Interviewer: A methionine sits beside a phenylalanine on one helix of our target, an isochorismatase, at the site facing a 90-residue minibinder.

The target sequence: MSQGKLIYDIADFYAEIAAILRITTEELAEFESPQEAGVDSVRLLTLSEKWRKRGIDVSFMELAERPGFTAWWELLSARMPVTECEHP

The starting binder: SEYEFMEALVRIALKNKKNEKFVKAVHIFFIFFVKLKREGRPATVEDVAKEMKKNGKIDELKEIRSKLREAIKKGEYVELAKKLLKKLEN

Predicted structure:
Amino acid sequence: MSQGKLIYDIADFYAEIAAILRITTEELAEFESPQEAGVDSVRLLTLSEKWRKRGIDVSFMELAERPGFTAWWELLSARMPVTECEHP
Amino acid sequence: SEYEFMEALVRIALKNKKNEKFVKAVHIFFIFFVKLKREGRPATVEDVAKEMKKNGKIDELKEIRSKLREAIKKGEYVELAKKLLKKLEN
Repeated sequence: MSQGKLIYDIADFYAEIAAILRITTEELAEFESPQEAGVDSVRLLTLSEKWRKRGIDVSFMELAERPGFTAWWELLSARMPVTECEHP
Repeated sequence: SEYEFMEALVRIALKNKKNEKFVKAVHIFFIFFVKLKREGRPATVEDVAKEMKKNGKIDELKEIRSKLREAIKKGEYVELAKKLLKKLEN
């Protein structure tokens, strides 16, 4: 039997980032770049580890090489296992 | 690899996240690492340190070396910290 929410969506993505920064998603939306929002190298590593534990195989450096939240979401979306992206 | 040492340095900073000066110094190191990678240049620990020196970030390098020595004394990430420290002292 599947658990309730098996799909990690864009709302979950922004909520997770906002949580590590200790701000609201509304406050996060005011920033154009992760660095301006306060995502430093330590927070970036923490996010990459959280996503990898979820089964989304993204690395610290792949995120670092991408300039914005949209590019991060595109990367995460491309790396999601089937159970994280949709119900069979 | 270059990624392995960069990640190790950030992991040491994460373990010492209350030390704001150290975390900031590691983040500056990380900024220069990314800069070199985007320019298609070698981004070894030594190369990043050289680039930081050229840009007046010597105090940040001193802070990183100091905290790596402390980590070794505490038994934290000793093998990686010793390798990093050796590369940064050249």

How do they meet?

Designer: That methionine, target M61, touches binder Y3, M6 and F33. The binder's first two helices also cover target S41, V42, L45 and F60. All structures and outcomes here are computed, not measured.

Interviewer: Can I order binder substitution L14K without worrying about losing binding?

Designer: Yes, predicted binding improves. Lysine keeps leucine's contact with target V42 and adds a salt bridge to target E49, plausibly because it combines a greasy stem with a charged tip. This becomes the parent sequence.

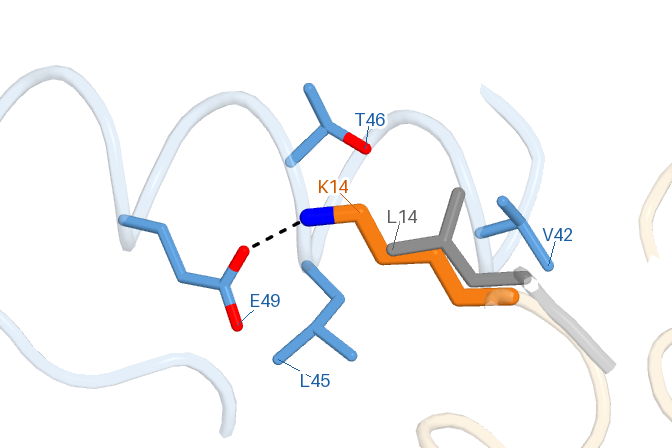
L14K near target V42, L45, T46 and E49, with the old side chain gray, the new one orange and target residues blue. These views use one predicted model apiece and draw its polar contacts as dashes; the text counts only contacts that most of the models share.

Interviewer: Is V10S+F33M an improvement over the parent sequence?

Designer: No, it's a predicted step backward. Binder V10 nestles against target S41, V42, L45 and F60, whereas serine keeps only S41, with a hydrogen bond. Binder M33 also loses phenylalanine's contact with target M61. Either loss of nonpolar packing could be responsible.

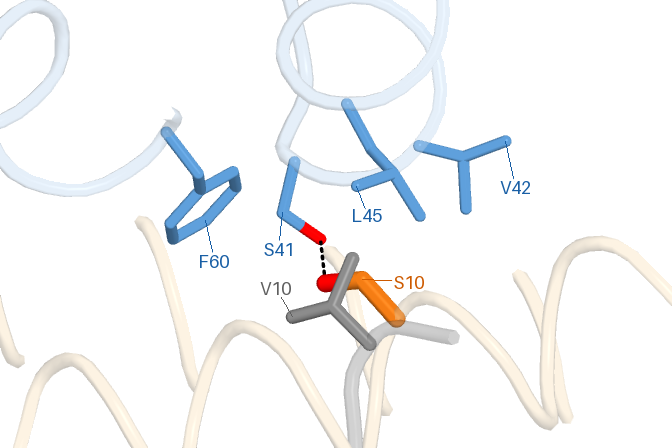
V10S with target S41, V42, L45 and F60.

Interviewer: Which way does V10Y shift affinity?

Designer: Sharply downward, by prediction. No reliable bound arrangement emerges. Tyrosine is probably too bulky for the space valine fills.

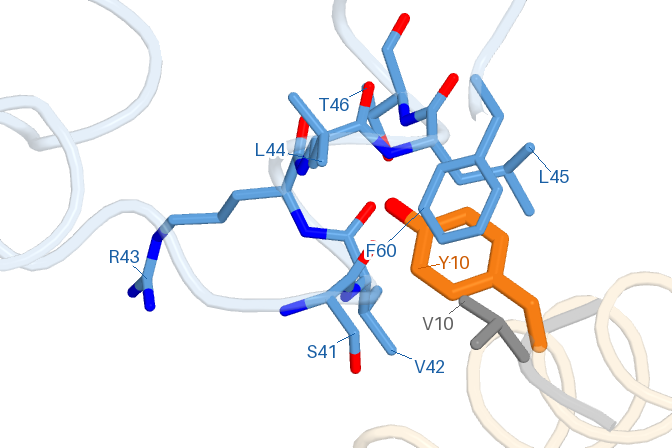
V10Y laid onto the parent's pose, near target S41, V42, L45 and F60.

Interviewer: Is K14P+F33N worse at binding than the parent sequence?

Designer: Yes, predicted to be far worse, and the binder cannot be placed with confidence. Proline may disrupt the first helix besides removing the bridge to target E49, while asparagine is a poor partner for target M61.

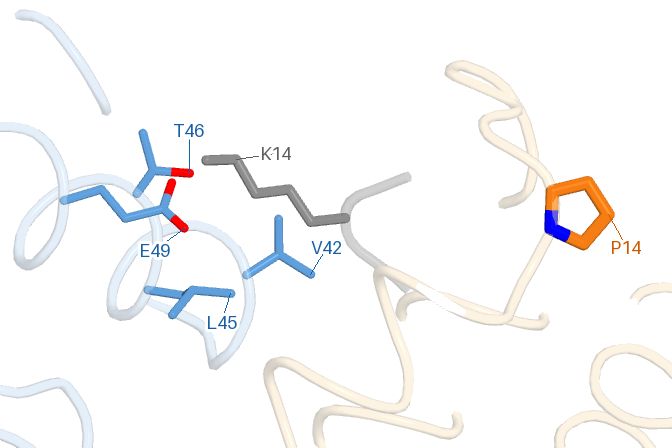
K14P laid onto the parent's pose, near target V42, L45 and E49.

Interviewer: Does R11Q+F30L damage the interface?

Designer: No, binding likely holds. Binder Q11 stays against target L45 but gives up arginine's salt bridge to target E49. Binder L30 keeps phenylalanine's contacts with target S41, F60 and A64, and adds M61. With no net gain, the parent sequence stays.

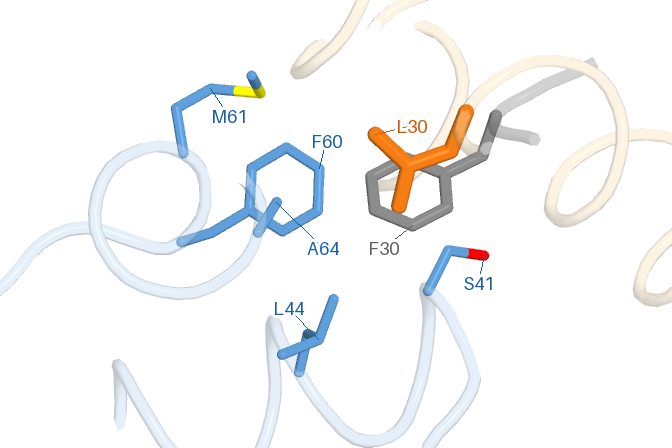
F30L with target S41, F60, M61 and A64.

Interviewer: Does Y3F+V26S sacrifice binding strength?

Designer: Yes, a great deal of predicted strength. Binder F3 touches target M61 and E65 but lacks tyrosine's hydrogen bond to E65. Binder position 26 only grazes target S41 either way, though serine might destabilize the helix. The two effects can't be separated.

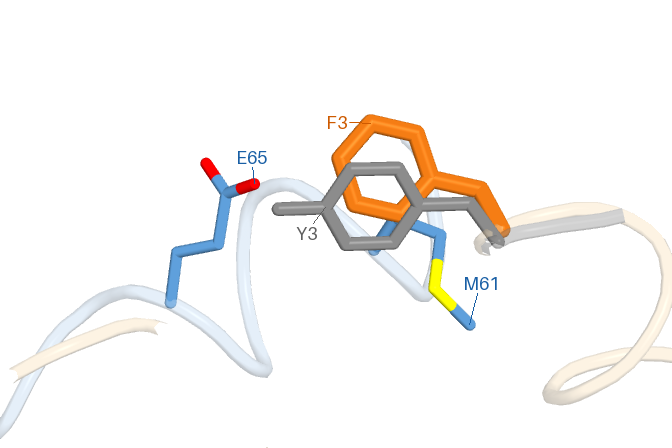
Y3F with target M61 and E65.

Interviewer: Can I order Y3D+F32R without risking binding?

Designer: Yes, binding is expected to improve, though the contacts don't explain it well. Binder D3 keeps target M61 but trades the hydrogen bond for a like charge near target E65. Binder position 32 has no lasting target contact before or after. Elsewhere, binder F30 picks up target L44, and binder V34 picks up target A64. Both substitutions carry forward.

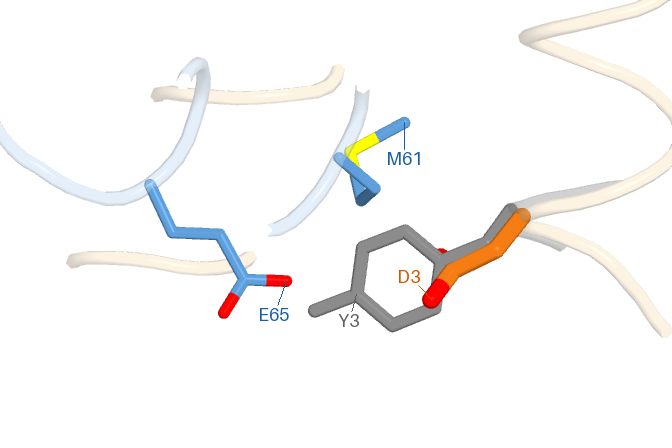
Y3D with target M61 and E65.

Interviewer: Does D3W+I31W improve on that parent sequence?

Designer: No, predicted binding slips. Binder W3 spreads over target F60, M61, A64 and E65, hydrogen-bonding to the last, and binder W31 leans on target Q35. But binder F33 loses target M61, and binder K37 loses packing against M61 and E65. The added bulk may displace its neighbors.

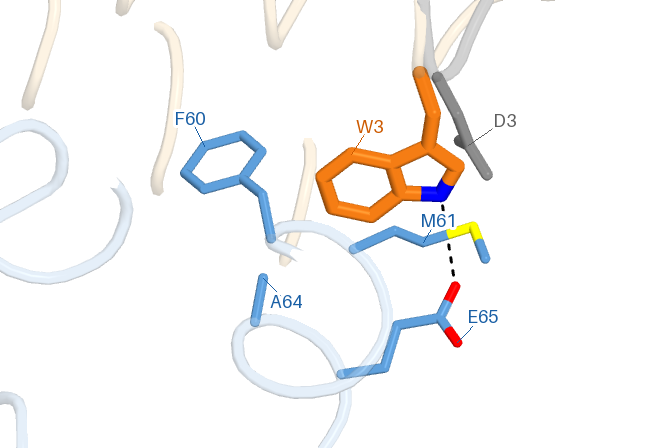
D3W with target F60, M61, A64 and E65.

Interviewer: Predict the direction for F33Q+K37R.

Designer: Steeply downward for modelled affinity. Binder Q33 still touches target M61, and binder R37 keeps lysine's salt bridge to target E65, so the contacts hardly account for it. Perhaps a polar amide covers methionine less well than a phenyl ring does.

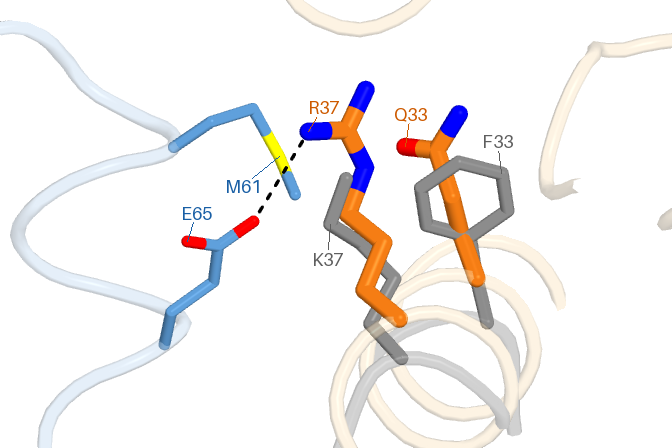
K37R and F33Q with target M61 and E65.

Interviewer: Is F30Y+I31F a worse binder?

Designer: Yes, computed to be worse. Binder Y30 keeps target S41, F60 and A64 but loses L44, while binder F31 rests on target Q35, which isoleucine only brushes. The hydroxyl may suit this largely nonpolar patch poorly, or position 31 may be too bulky.

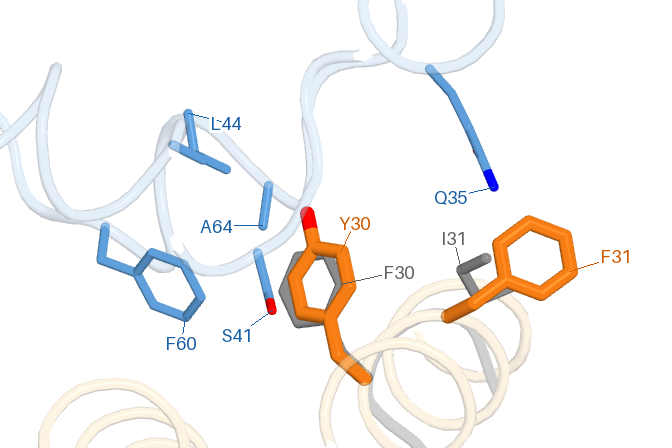
F30Y and I31F with target Q35, S41, L44, F60 and A64.

Interviewer: Can you tell me whether F5L+K14L harms the interface?

Designer: Binding likely holds, and the parent sequence stays. Binder position 5 remains off the interface. Binder L14 keeps target V42 and L45 without the bridge to E49. So despite lysine's earlier gain, that bridge seems dispensable in this setting.

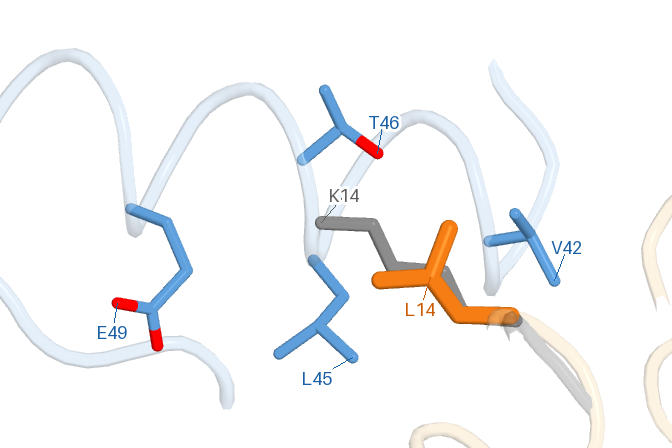
K14L with target V42, L45 and E49.

Interviewer: Does D3E+K37Q give up binding strength?

Designer: Yes, the predicted loss is large. Binder E3, like aspartate, touches target M61 and sits near target E65. Binder Q37 loses the salt bridge to E65 and scarcely reaches either residue. That may leave two neighboring acids with no positive charge to offset them.

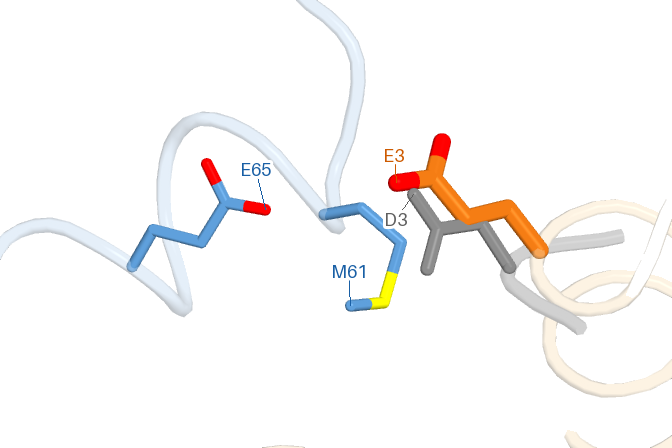
D3E with target M61 and E65.

Interviewer: Can I safely order H27N+I31L?

Designer: Yes, predicted binding improves. Binder N27 preserves histidine's contact with target D40 and its hydrogen bond to the backbone of target S41. Binder L31 settles against target Q35, which isoleucine hardly reaches. A better fit at either position could explain it, and both join the parent sequence.

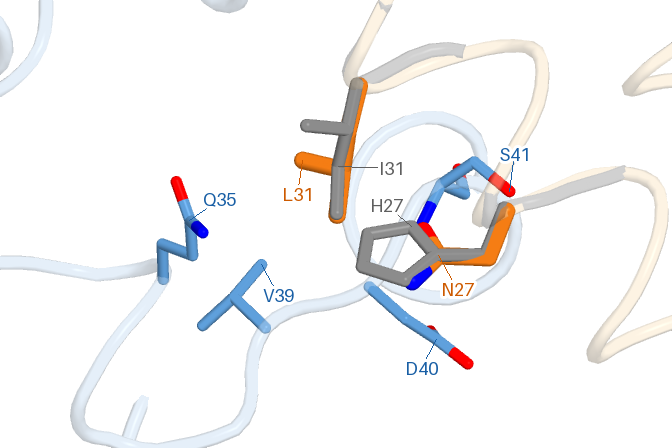
H27N and I31L with target Q35, D40 and S41.

Interviewer: Is D3R+K14R an improvement?

Designer: No, a step backward in the predictions. Binder R3 replaces the like-charge pairing with a salt bridge to target E65. Binder R14 keeps lysine's contacts and adds a hydrogen bond to target T46. These favorable-looking contacts leave the decline unexplained.

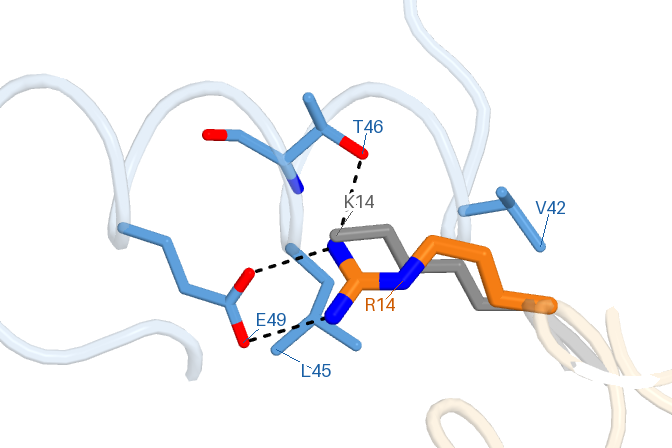
K14R with target V42, L45, T46 and E49.

Interviewer: Where does V34M take affinity?

Designer: Neither up nor down; it's likely unchanged. Binder M34 extends beyond target A64 to M61 and E65, but binder F33 loses M61. One contact may simply replace another, and valine stays.

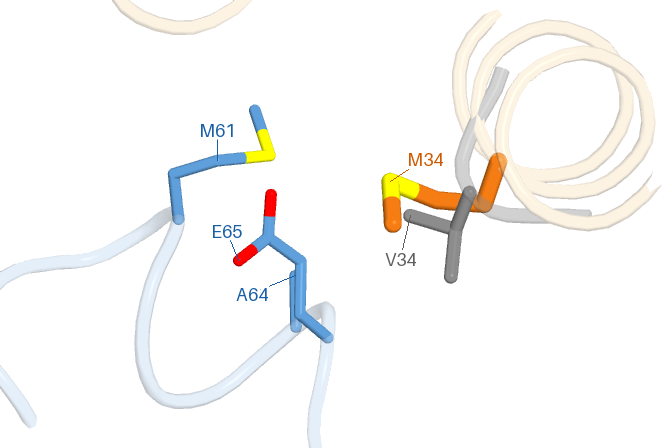
V34M with target M61, A64 and E65.

Interviewer: Is K17Q+K53R worse than the parent sequence?

Designer: No, it's predicted to be about equivalent. Binder Q17, in a loop, just skims target V42, and position 53, on the binder's third helix, remains uninvolved. Both seem too peripheral to matter much, and neither is kept.

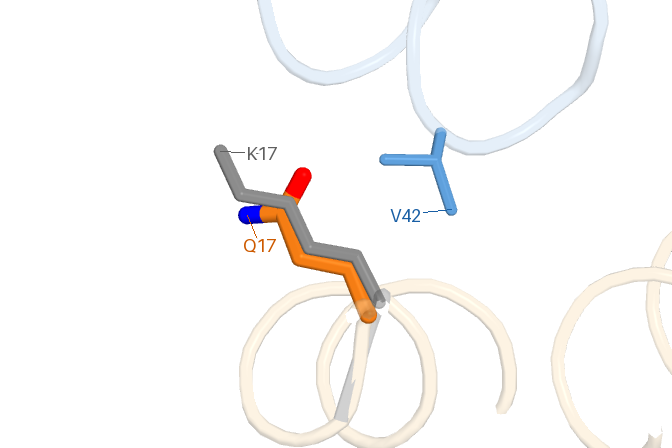
K17Q with target V42.

Interviewer: Does N27L damage the interface?

Designer: Yes, binding likely suffers badly, with no trustworthy complex predicted. Leucine's side chain cannot hydrogen-bond to the backbone of target S41, as histidine and asparagine both do, and it offers only hydrocarbon to the charged target D40.

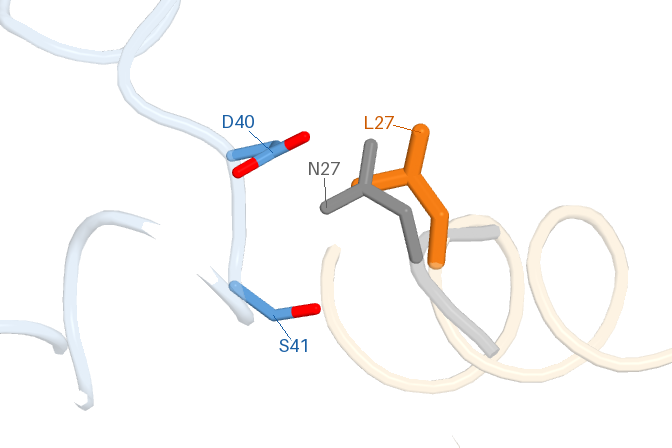
N27L with target D40 and S41.

Interviewer: Does M6Q+A13I cost binding strength?

Designer: Yes, heavily, according to the prediction, which finds no dependable docking. Glutamine replaces a nonpolar partner of target M61 with a polar one. Isoleucine may also crowd target V42, which binder A13 only just touches. Either could be the cause.

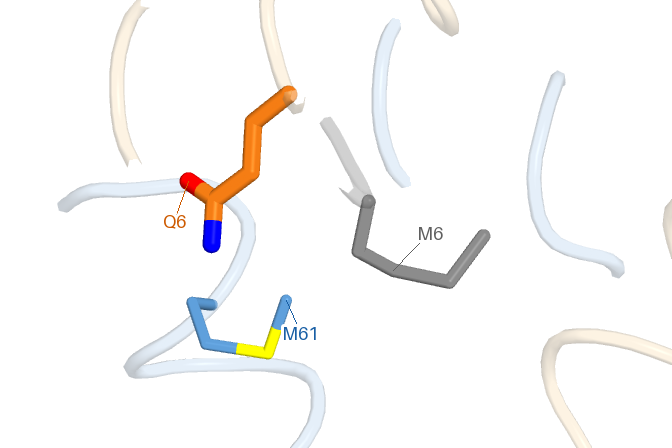
M6Q laid onto the parent's pose, near target M61.

Interviewer: Which design comes out best overall?

Designer: The one carrying Y3D+L14K+H27N+I31L+F32R. It is predicted to bind far better than the start, with a confidently modelled interface.

Its sequence: SEDEFMEALVRIAKKNKKNEKFVKAVNIFFLRFVKLKREGRPATVEDVAKEMKKNGKIDELKEIRSKLREAIKKGEYVELAKKLLKKLEN

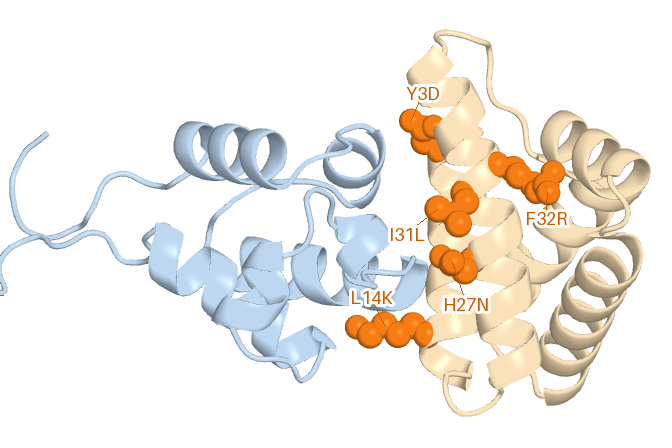
The final complex, with the target pale blue, the binder pale orange and side chains that differ from the start as orange spheres.

Interviewer: What does this target want from a binder?

Designer: The predictions favor a nonpolar center with closely fitted side chains. Binder V10 sits among target V42, L45 and F60. Binder position 30 covers target F60 and A64 with phenylalanine, though leucine appears tolerable. Binder M6 and F33 cover target M61, and variants making either polar fare much worse, although always with a second substitution.

Around that center, they favor a hydrogen-bonding side chain at binder position 27 for the backbone of target S41, with leucine at 31 beside target Q35. Binder K14 lies along target V42 and L45 and reaches E49, while binder K37 pairs with target E65.

They argue against tyrosine at binder position 10 and leucine at 27, and less directly against proline at 14 or large aromatics at 31. Extra contacts and salt bridges do not by themselves promise better predicted binding.